The target is an EthD family reductase from Actinomycetes, and the sequence used here may represent a single domain of the protein.

Target sequence: MTAKLTMIYANPVDEEEFERRYKAHKELVSQVPDLLRAEYGKVFPKEDGTPRPRWRTADLYFADYDTAVAAFEHDNGMAVGRDAFDLATGGVEFLLSDIED

The binder is a nanobody (VHH) of 119 residues, with the starting sequence: EVQLVESGGGLVKPGGSLRLSCAASGFTLSKNTSFWFRQAPGKEREFVSAINRGGRAQYADSVKGRFTISRDNAKNSLYLQMNSLRAEDTAVYYCVTLVFRDRNLNSYWGQGTLVTVSS

A model of the two together, with the target as the first chain:
């Protein structure tokens, strides 16, 4: 069963700095072993100008749960994890889900 | 309930040493990747060190050769040996673990322990 790891970033302390560093972060994600694909979302701004509920999402797809676990034990997966924590000045949440369809 | 509790911080002179500890409860440290992060006053949080399930360690360039991460599986504890301390190492140090559990992934953070390097 295909597994998806979702990373959800809260609003960062410095939005411009986050976006600058996120370009390099996406390059690190591309080097994760056995990654099937990645999708990078930027949460829509609210029409009234108030803060977004979240800043960005990333969805990383793997063949199964065990493949996702092994990828994050590899040096390249560890690098993504640590960079996410450095990047996420407002916090980051991880969700791991089973893909149905 | 998962808990991470850091200890061992304090005041130390430049060139000195400290050993930080992180006691884990509610999960097994050795089955997960653990990290040390730090945050100096007025600065962004930064990576210090990591250790994976297999015991492979990584270090930020700024601490390589001075800091050593280790784990004591019997005590379910993570350590950071800090040698040759410098003023720029002054920060609150956080123990962090990514836990793959019950087909979920969670990050857990301790409350932090303050290290002050000052004459």

Both chains are numbered sequentially, so nanobody positions follow no antibody convention. The site on the target combines helix and strand. The helices present the hydrophobic side chains of Y65, V69, F72, M78 and F85 among the charges of R21, E73, D75, R82 and D86, while the strands contribute L5, F94 and L96. All structures and outcomes described here are computed, so statements about binding express the predicted quality of the interface and rest on no experiment.

In the starting design, CDR3 covers much of the hydrophobic surface, CDR2 faces target E73, D75 and M78, and residues from CDR1 and the framework gather around target R82 and F85. Each candidate is made from, and compared with, the best design so far, called the reference. The starting design is the first reference.

The first candidate carries R101M, at a CDR3 position where arginine has no stable contact with the target. Its rank is essentially unchanged, and the reference stays. Methionine finds no partner either, which probably explains why removing the charge matters so little.

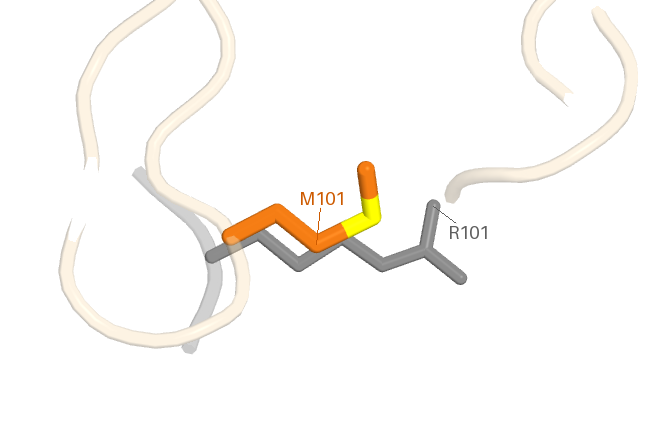
The binder replacement R101M, with the old side chain in gray and the new one in orange; target residues, blue in close-ups, are too distant to be drawn here. Each close-up shows one of several predicted models, with close polar atoms joined by dashes; the text goes by what most predictions agree on, which may be fewer bonds.

The next candidate combines A50Y and R56K in CDR2 with F100V and L105V in CDR3. In the reference, A50 grazes target M78, and R56 forms a salt bridge with target D75. F100 lies against target Y65, V69, F72 and L96, and L105 against target L5 and F94. The candidate ranks far lower and is set aside. It cannot be placed reliably on the target, so there are no new contacts to interpret. Shrinking two hydrophobic side chains while enlarging another may spoil the fit, but no single replacement can be blamed.

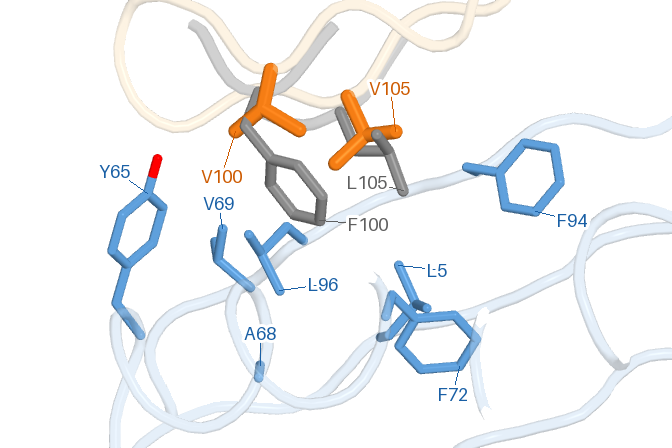
The binder replacements F100V and L105V, with target L5, Y65, V69, F72, F94 and L96.

F100H changes only the phenylalanine that rests on target Y65, V69, F72 and L96. Predicted affinity increases, and this candidate becomes the reference. Histidine retains just the contact with target V69, so the contacts do not explain the gain. One possibility is that a smaller, more polar ring is easier to accommodate beside the other CDR3 side chains.

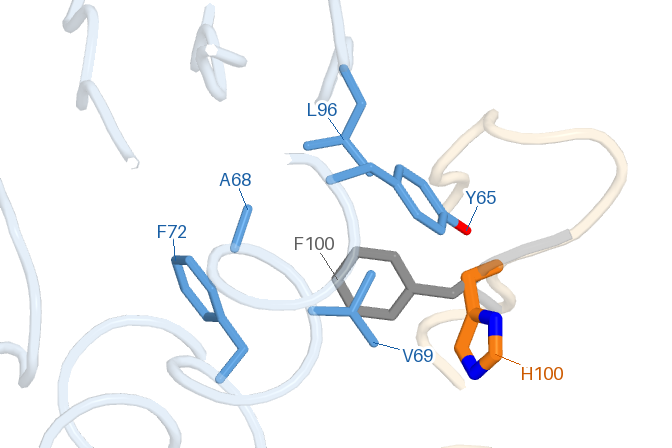
The binder replacement F100H, with target Y65, A68, V69, F72 and L96.

In CDR1, F35T replaces a ring that sits against target R82 and F85. The result is expected to be a much weaker binder and is not kept. Threonine makes no lasting contact with the target. A phenyl ring can pack against both another aromatic ring and the long side chain of an arginine, whereas threonine is probably too short to reach either.

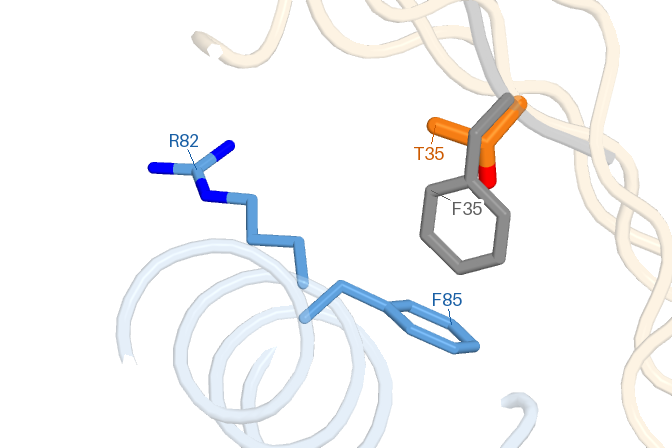
The binder replacement F35T, with target R82 and F85.

G54Y, R56S, H100F and L105A are then introduced together. In the reference, G54 has no stable partner, R56 pairs with target D75, H100 touches target V69, and L105 lies on target F94 and L96. The candidate comes out about level in the prediction, leaving the reference in place. F100 now covers target V69, F72 and L96, while Y54, S56 and A105 only brush the surface. Elsewhere, binder F35 gains contact with target G81, and binder L98 loses target F85. Gains and losses may cancel, although their separate sizes are unknown.

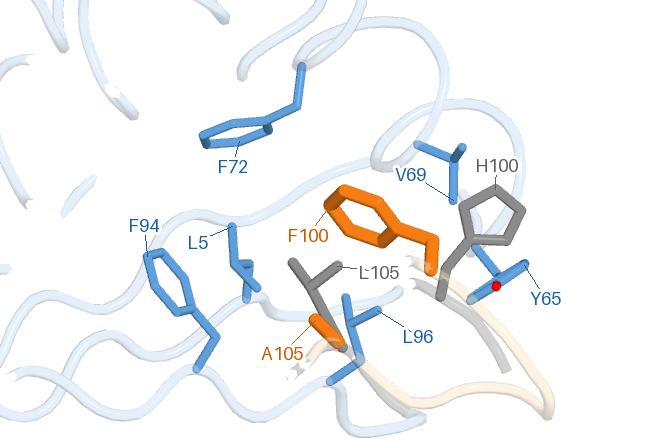
The binder replacements H100F and L105A, with target L5, Y65, V69, F72, F94 and L96.

Q58Y alters a CDR2 glutamine that, in the reference, rests against target M78. This candidate ranks higher and becomes the reference, which now carries H100 and Y58. Tyrosine keeps the contact with target M78, packs against target D75 and forms a hydrogen bond to it. A ring tipped with a hydroxyl plausibly suits a spot where a methionine lies beside a carboxylate.

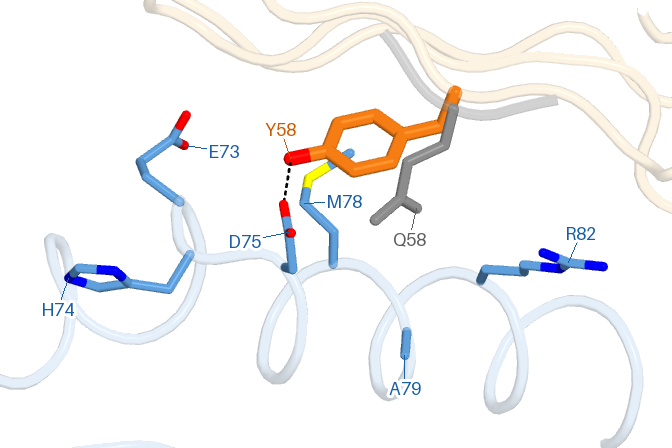
The binder replacement Q58Y, with target residues including D75, M78 and R82.

Another candidate brings together F35L, N52Y, R53K and R103L. F35 contacts target R82 and F85, and N52 touches target M78 and forms a hydrogen bond to the backbone of target E73. R53 lies against that same glutamate and bonds to it through its own backbone, while R103 leans on target Y65. Predicted affinity falls sharply, and none of the replacements is retained. No dependable binding arrangement emerges. Disturbing the contacts at target F85 and E73 at once is a possible cause, but the effects cannot be separated.

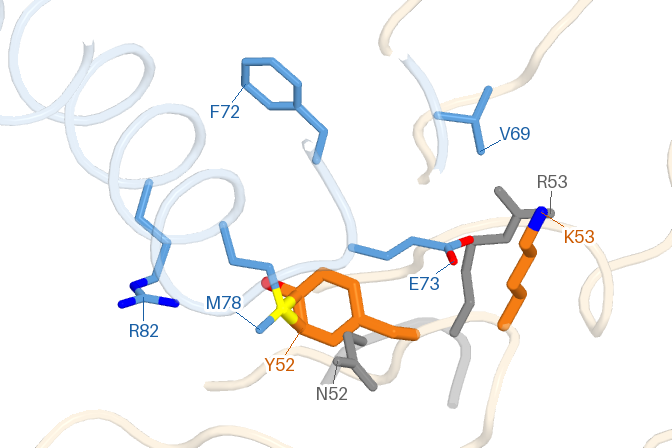
The binder replacements N52Y and R53K, with target V69, F72, E73, M78 and R82.

The next set comprises A50V, N104Q, L105W and Y58Q, which returns position 58 to glutamine. Beforehand, A50 only grazes target M78, N104 has no stable contact, L105 touches target F94, and Y58 engages target D75 and M78. The candidate comes out far ahead in the prediction and becomes the reference, with all four replacements carried forward alongside H100.

W105 spreads across target L5, Y65, A68, V69, F72, F94 and L96 and forms a hydrogen bond to target Y65. Q104 lies against target L96 and bonds to its backbone, and V50 makes fuller contact with target M78. Q58 also touches that methionine and forms hydrogen bonds to target R82 and the backbone of target D75. Binder N52 adds packing, and R53 a salt bridge, at target E73, whereas binder T33 and L98 lose target M78 and F85, respectively. The large indole seems well suited to spanning the hydrophobic surface between helix and strands, although this comparison alone cannot apportion the credit.

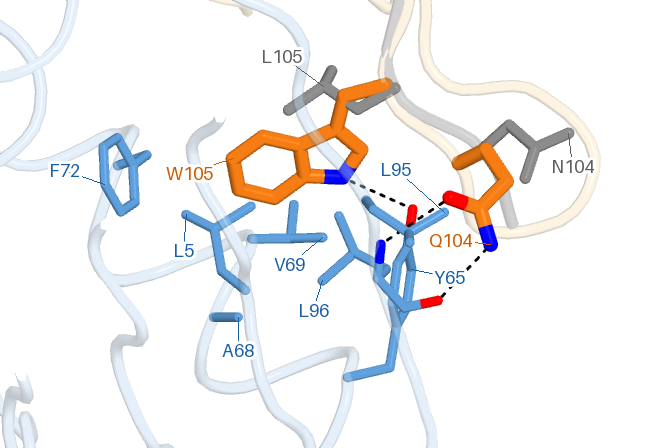
The binder replacements L105W and N104Q, with target L5, Y65, A68, V69, F72, L95 and L96.

F35W enlarges the aromatic side chain that meets target R82 and F85. Predicted affinity decreases, so phenylalanine stays. Tryptophan holds on to target F85 but loses target R82, and binder Q58 loses its hydrogen bonds to target D75 and R82. The bulkier ring may unsettle the arginine and the polar contacts around it.

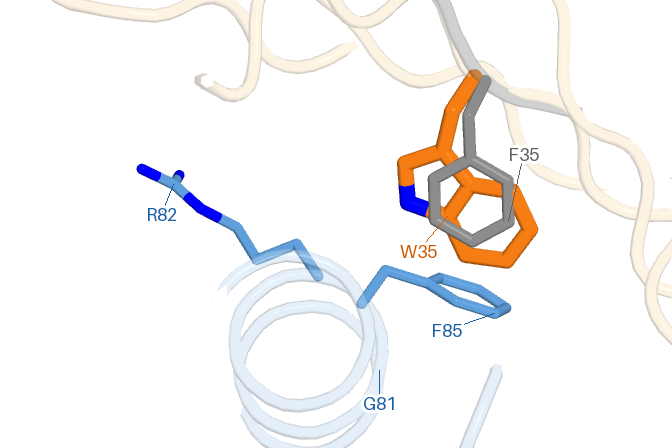
The binder replacement F35W, with target G81, R82 and F85.

R103K exchanges one basic residue for another where CDR3 leans on target Y65. The prediction hardly separates this candidate from the reference, which is retained. Lysine makes the same contact, suggesting that a long side chain is sufficient here and that the guanidinium group adds little.

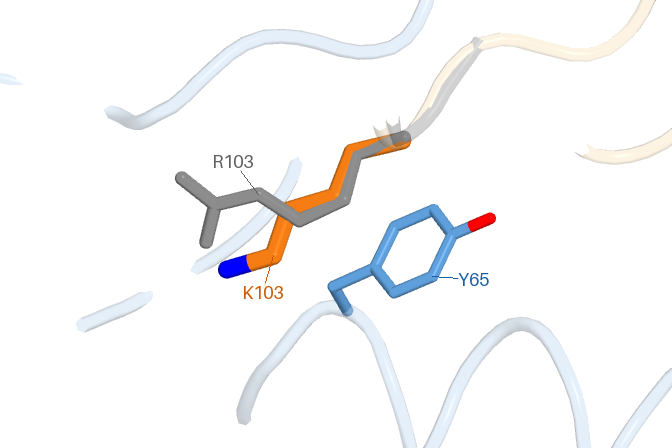
The binder replacement R103K, with target Y65.

R56N replaces the CDR2 arginine that lies against target D75 and forms a salt bridge with it. Predicted affinity holds roughly steady, and the reference is unchanged. Asparagine loses the salt bridge and merely skims target M78. The ion pair is probably worth little, as is common at a protein surface where water competes for both charges.

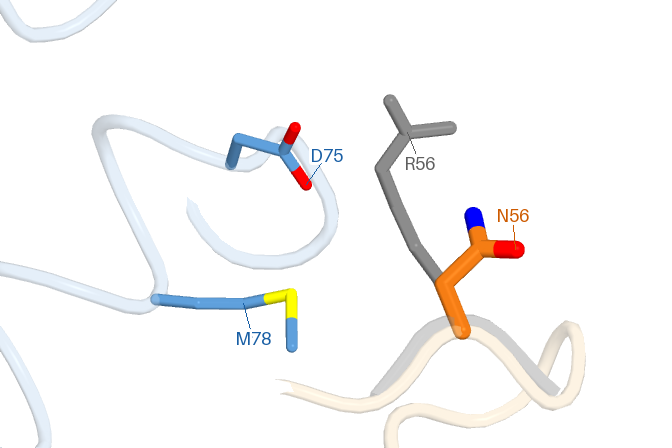
The binder replacement R56N, with target D75 and M78.

In the same loop, G54D puts an acidic side chain in place of a glycine that lightly touches target E73. The candidate ranks about the same and is not adopted. Aspartate has no persistent contact with the target, so it presumably stays far enough from the glutamate to avoid much repulsion.

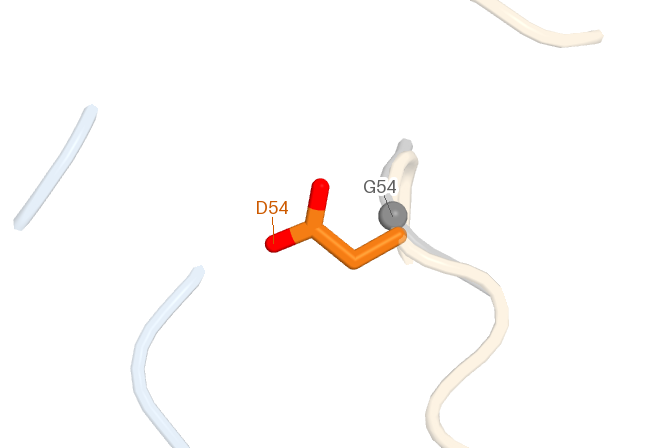
The binder replacement G54D, with no target residue near enough to be drawn.

W105A replaces the tryptophan that contacts target L5, Y65, A68, V69, F72, F94 and L96. This candidate is expected to be a weaker binder, and the reference keeps W105. Alanine manages only a glancing contact with target F94, and the hydrogen bond to target Y65 disappears. Because the replacement is made alone, it supports the inference that the indole contributes by covering surface that a methyl group cannot reach.

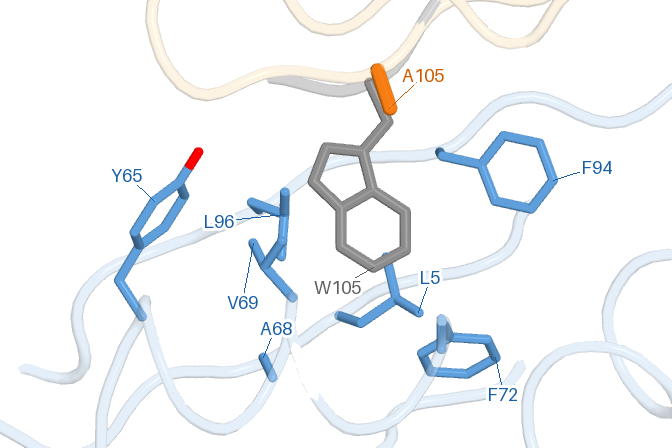
The binder replacement W105A, with target L5, Y65, A68, V69, F72, F94 and L96.

R56S places a small polar residue at the position that pairs with target D75. There is no appreciable change in predicted affinity, and the reference stands. Serine makes only marginal contact with target D75 and M78. Together with R56N, this suggests that the salt bridge is dispensable.

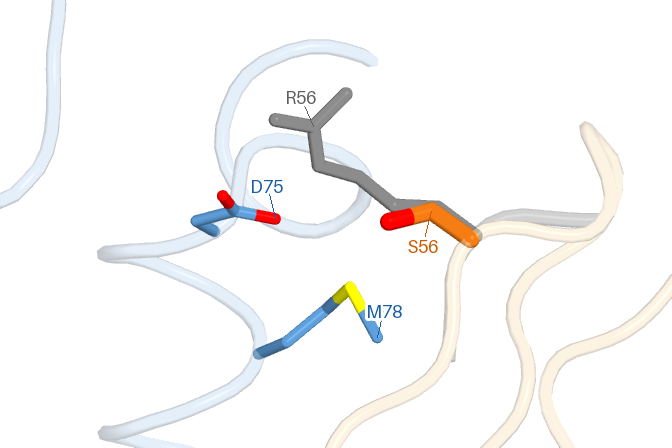
The binder replacement R56S, with target D75 and M78.

F35R substitutes a flexible, charged side chain for the ring beside target R82 and F85. The candidate comes out far behind in the prediction and is discarded. Arginine touches target G81 and F85 but no longer target R82, and the salt bridge between binder E44 and target R21 is lost. A positive charge next to target R82 is likely to be unfavorable. With the threonine and tryptophan results, this points to a position that prefers an uncharged ring of moderate size.

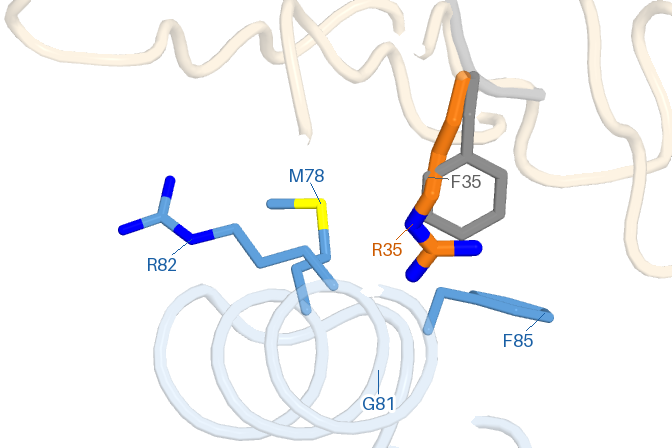
The binder replacement F35R, with target M78, G81, R82 and F85.

A further candidate combines R53K, R56S, W105A and S107A. In the reference, R53 and R56 form salt bridges with target E73 and D75, respectively, W105 spans the hydrophobic surface around target F72 and F94, and S107 touches target F85. It ranks far lower, so the reference is kept. K53 retains its packing and backbone hydrogen bond at target E73 but lacks the salt bridge, and binder N52 no longer packs there. S56 forms a hydrogen bond to target D75, A105 just grazes target F94 and L96, and A107 still meets target F85. The drop exceeds that of W105A alone, perhaps because the hold on target E73 loosens at the same time.

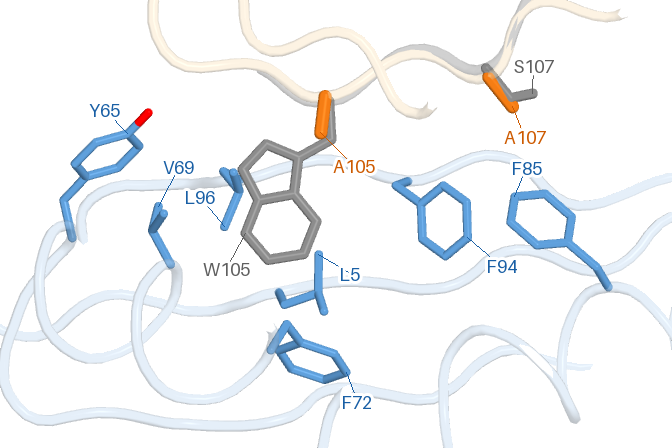
The binder replacements W105A and S107A, with target residues including Y65, F72, F85, F94 and L96.

H100F restores the starting phenylalanine where histidine touches target V69. Predicted affinity falls steeply, and H100 remains. The phenyl ring contacts target Y65 as well as V69, but target E73 loses its hydrogen bonds with binder T33 and the backbone of R53, along with its packing against binder N52. Phenylalanine may compete with residue 105 for the same surface and so displace the binder. That reading fits the advantage of histidine beside both L105 and W105, and the absence of a net penalty in the candidate that paired F100 with A105.

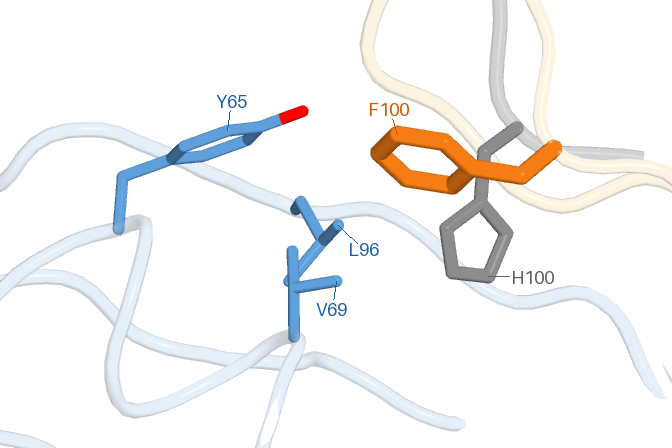
The binder replacement H100F, with target Y65, V69 and L96.

The best design overall differs from the start by A50V, F100H, N104Q and L105W. It ranks far higher than the starting design, and its interface is predicted with confidence.

Final sequence: EVQLVESGGGLVKPGGSLRLSCAASGFTLSKNTSFWFRQAPGKEREFVSVINRGGRAQYADSVKGRFTISRDNAKNSLYLQMNSLRAEDTAVYYCVTLVHRDRQWNSYWGQGTLVTVSS

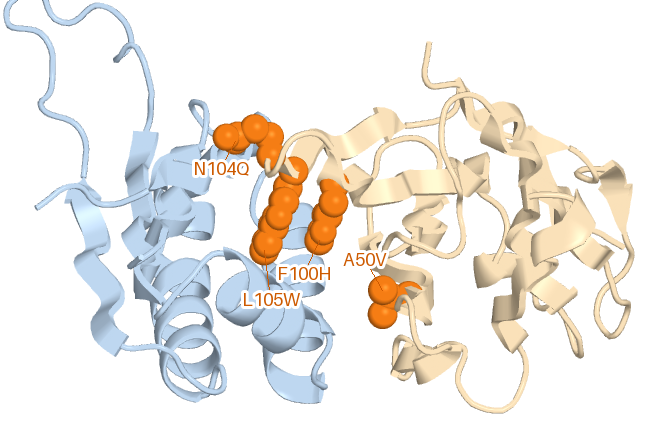
The whole final complex, with the target in pale blue, the binder in pale orange and the side chains that differ from the start as orange spheres.

Against this target, the predictions favor a binder built on two aromatic anchors. One is phenylalanine at position 35, set against target R82 and F85 and supported by framework residues F37, F47 and W109. The other is tryptophan at position 105, reaching from target Y65, V69 and F72 in the helix to L5, F94 and L96 in the strands, with histidine as its preferred companion at position 100. The favored interface also keeps polar contacts from binder T33, N52 and R53 to target E73. It includes a small hydrophobic residue at position 50 against target M78 and hydrogen-bonding side chains at positions 58 and 104, although the individual contributions of V50, Q58 and Q104 are unresolved.

Binder positions 54, 56, 101 and 103 tolerate the single replacements tried, with no clear predicted gain. The predictions disfavor a short, charged or oversized side chain at position 35, truncation of W105, phenylalanine at position 100 beside that tryptophan, and combinations that disturb an anchor together with the contacts around target E73.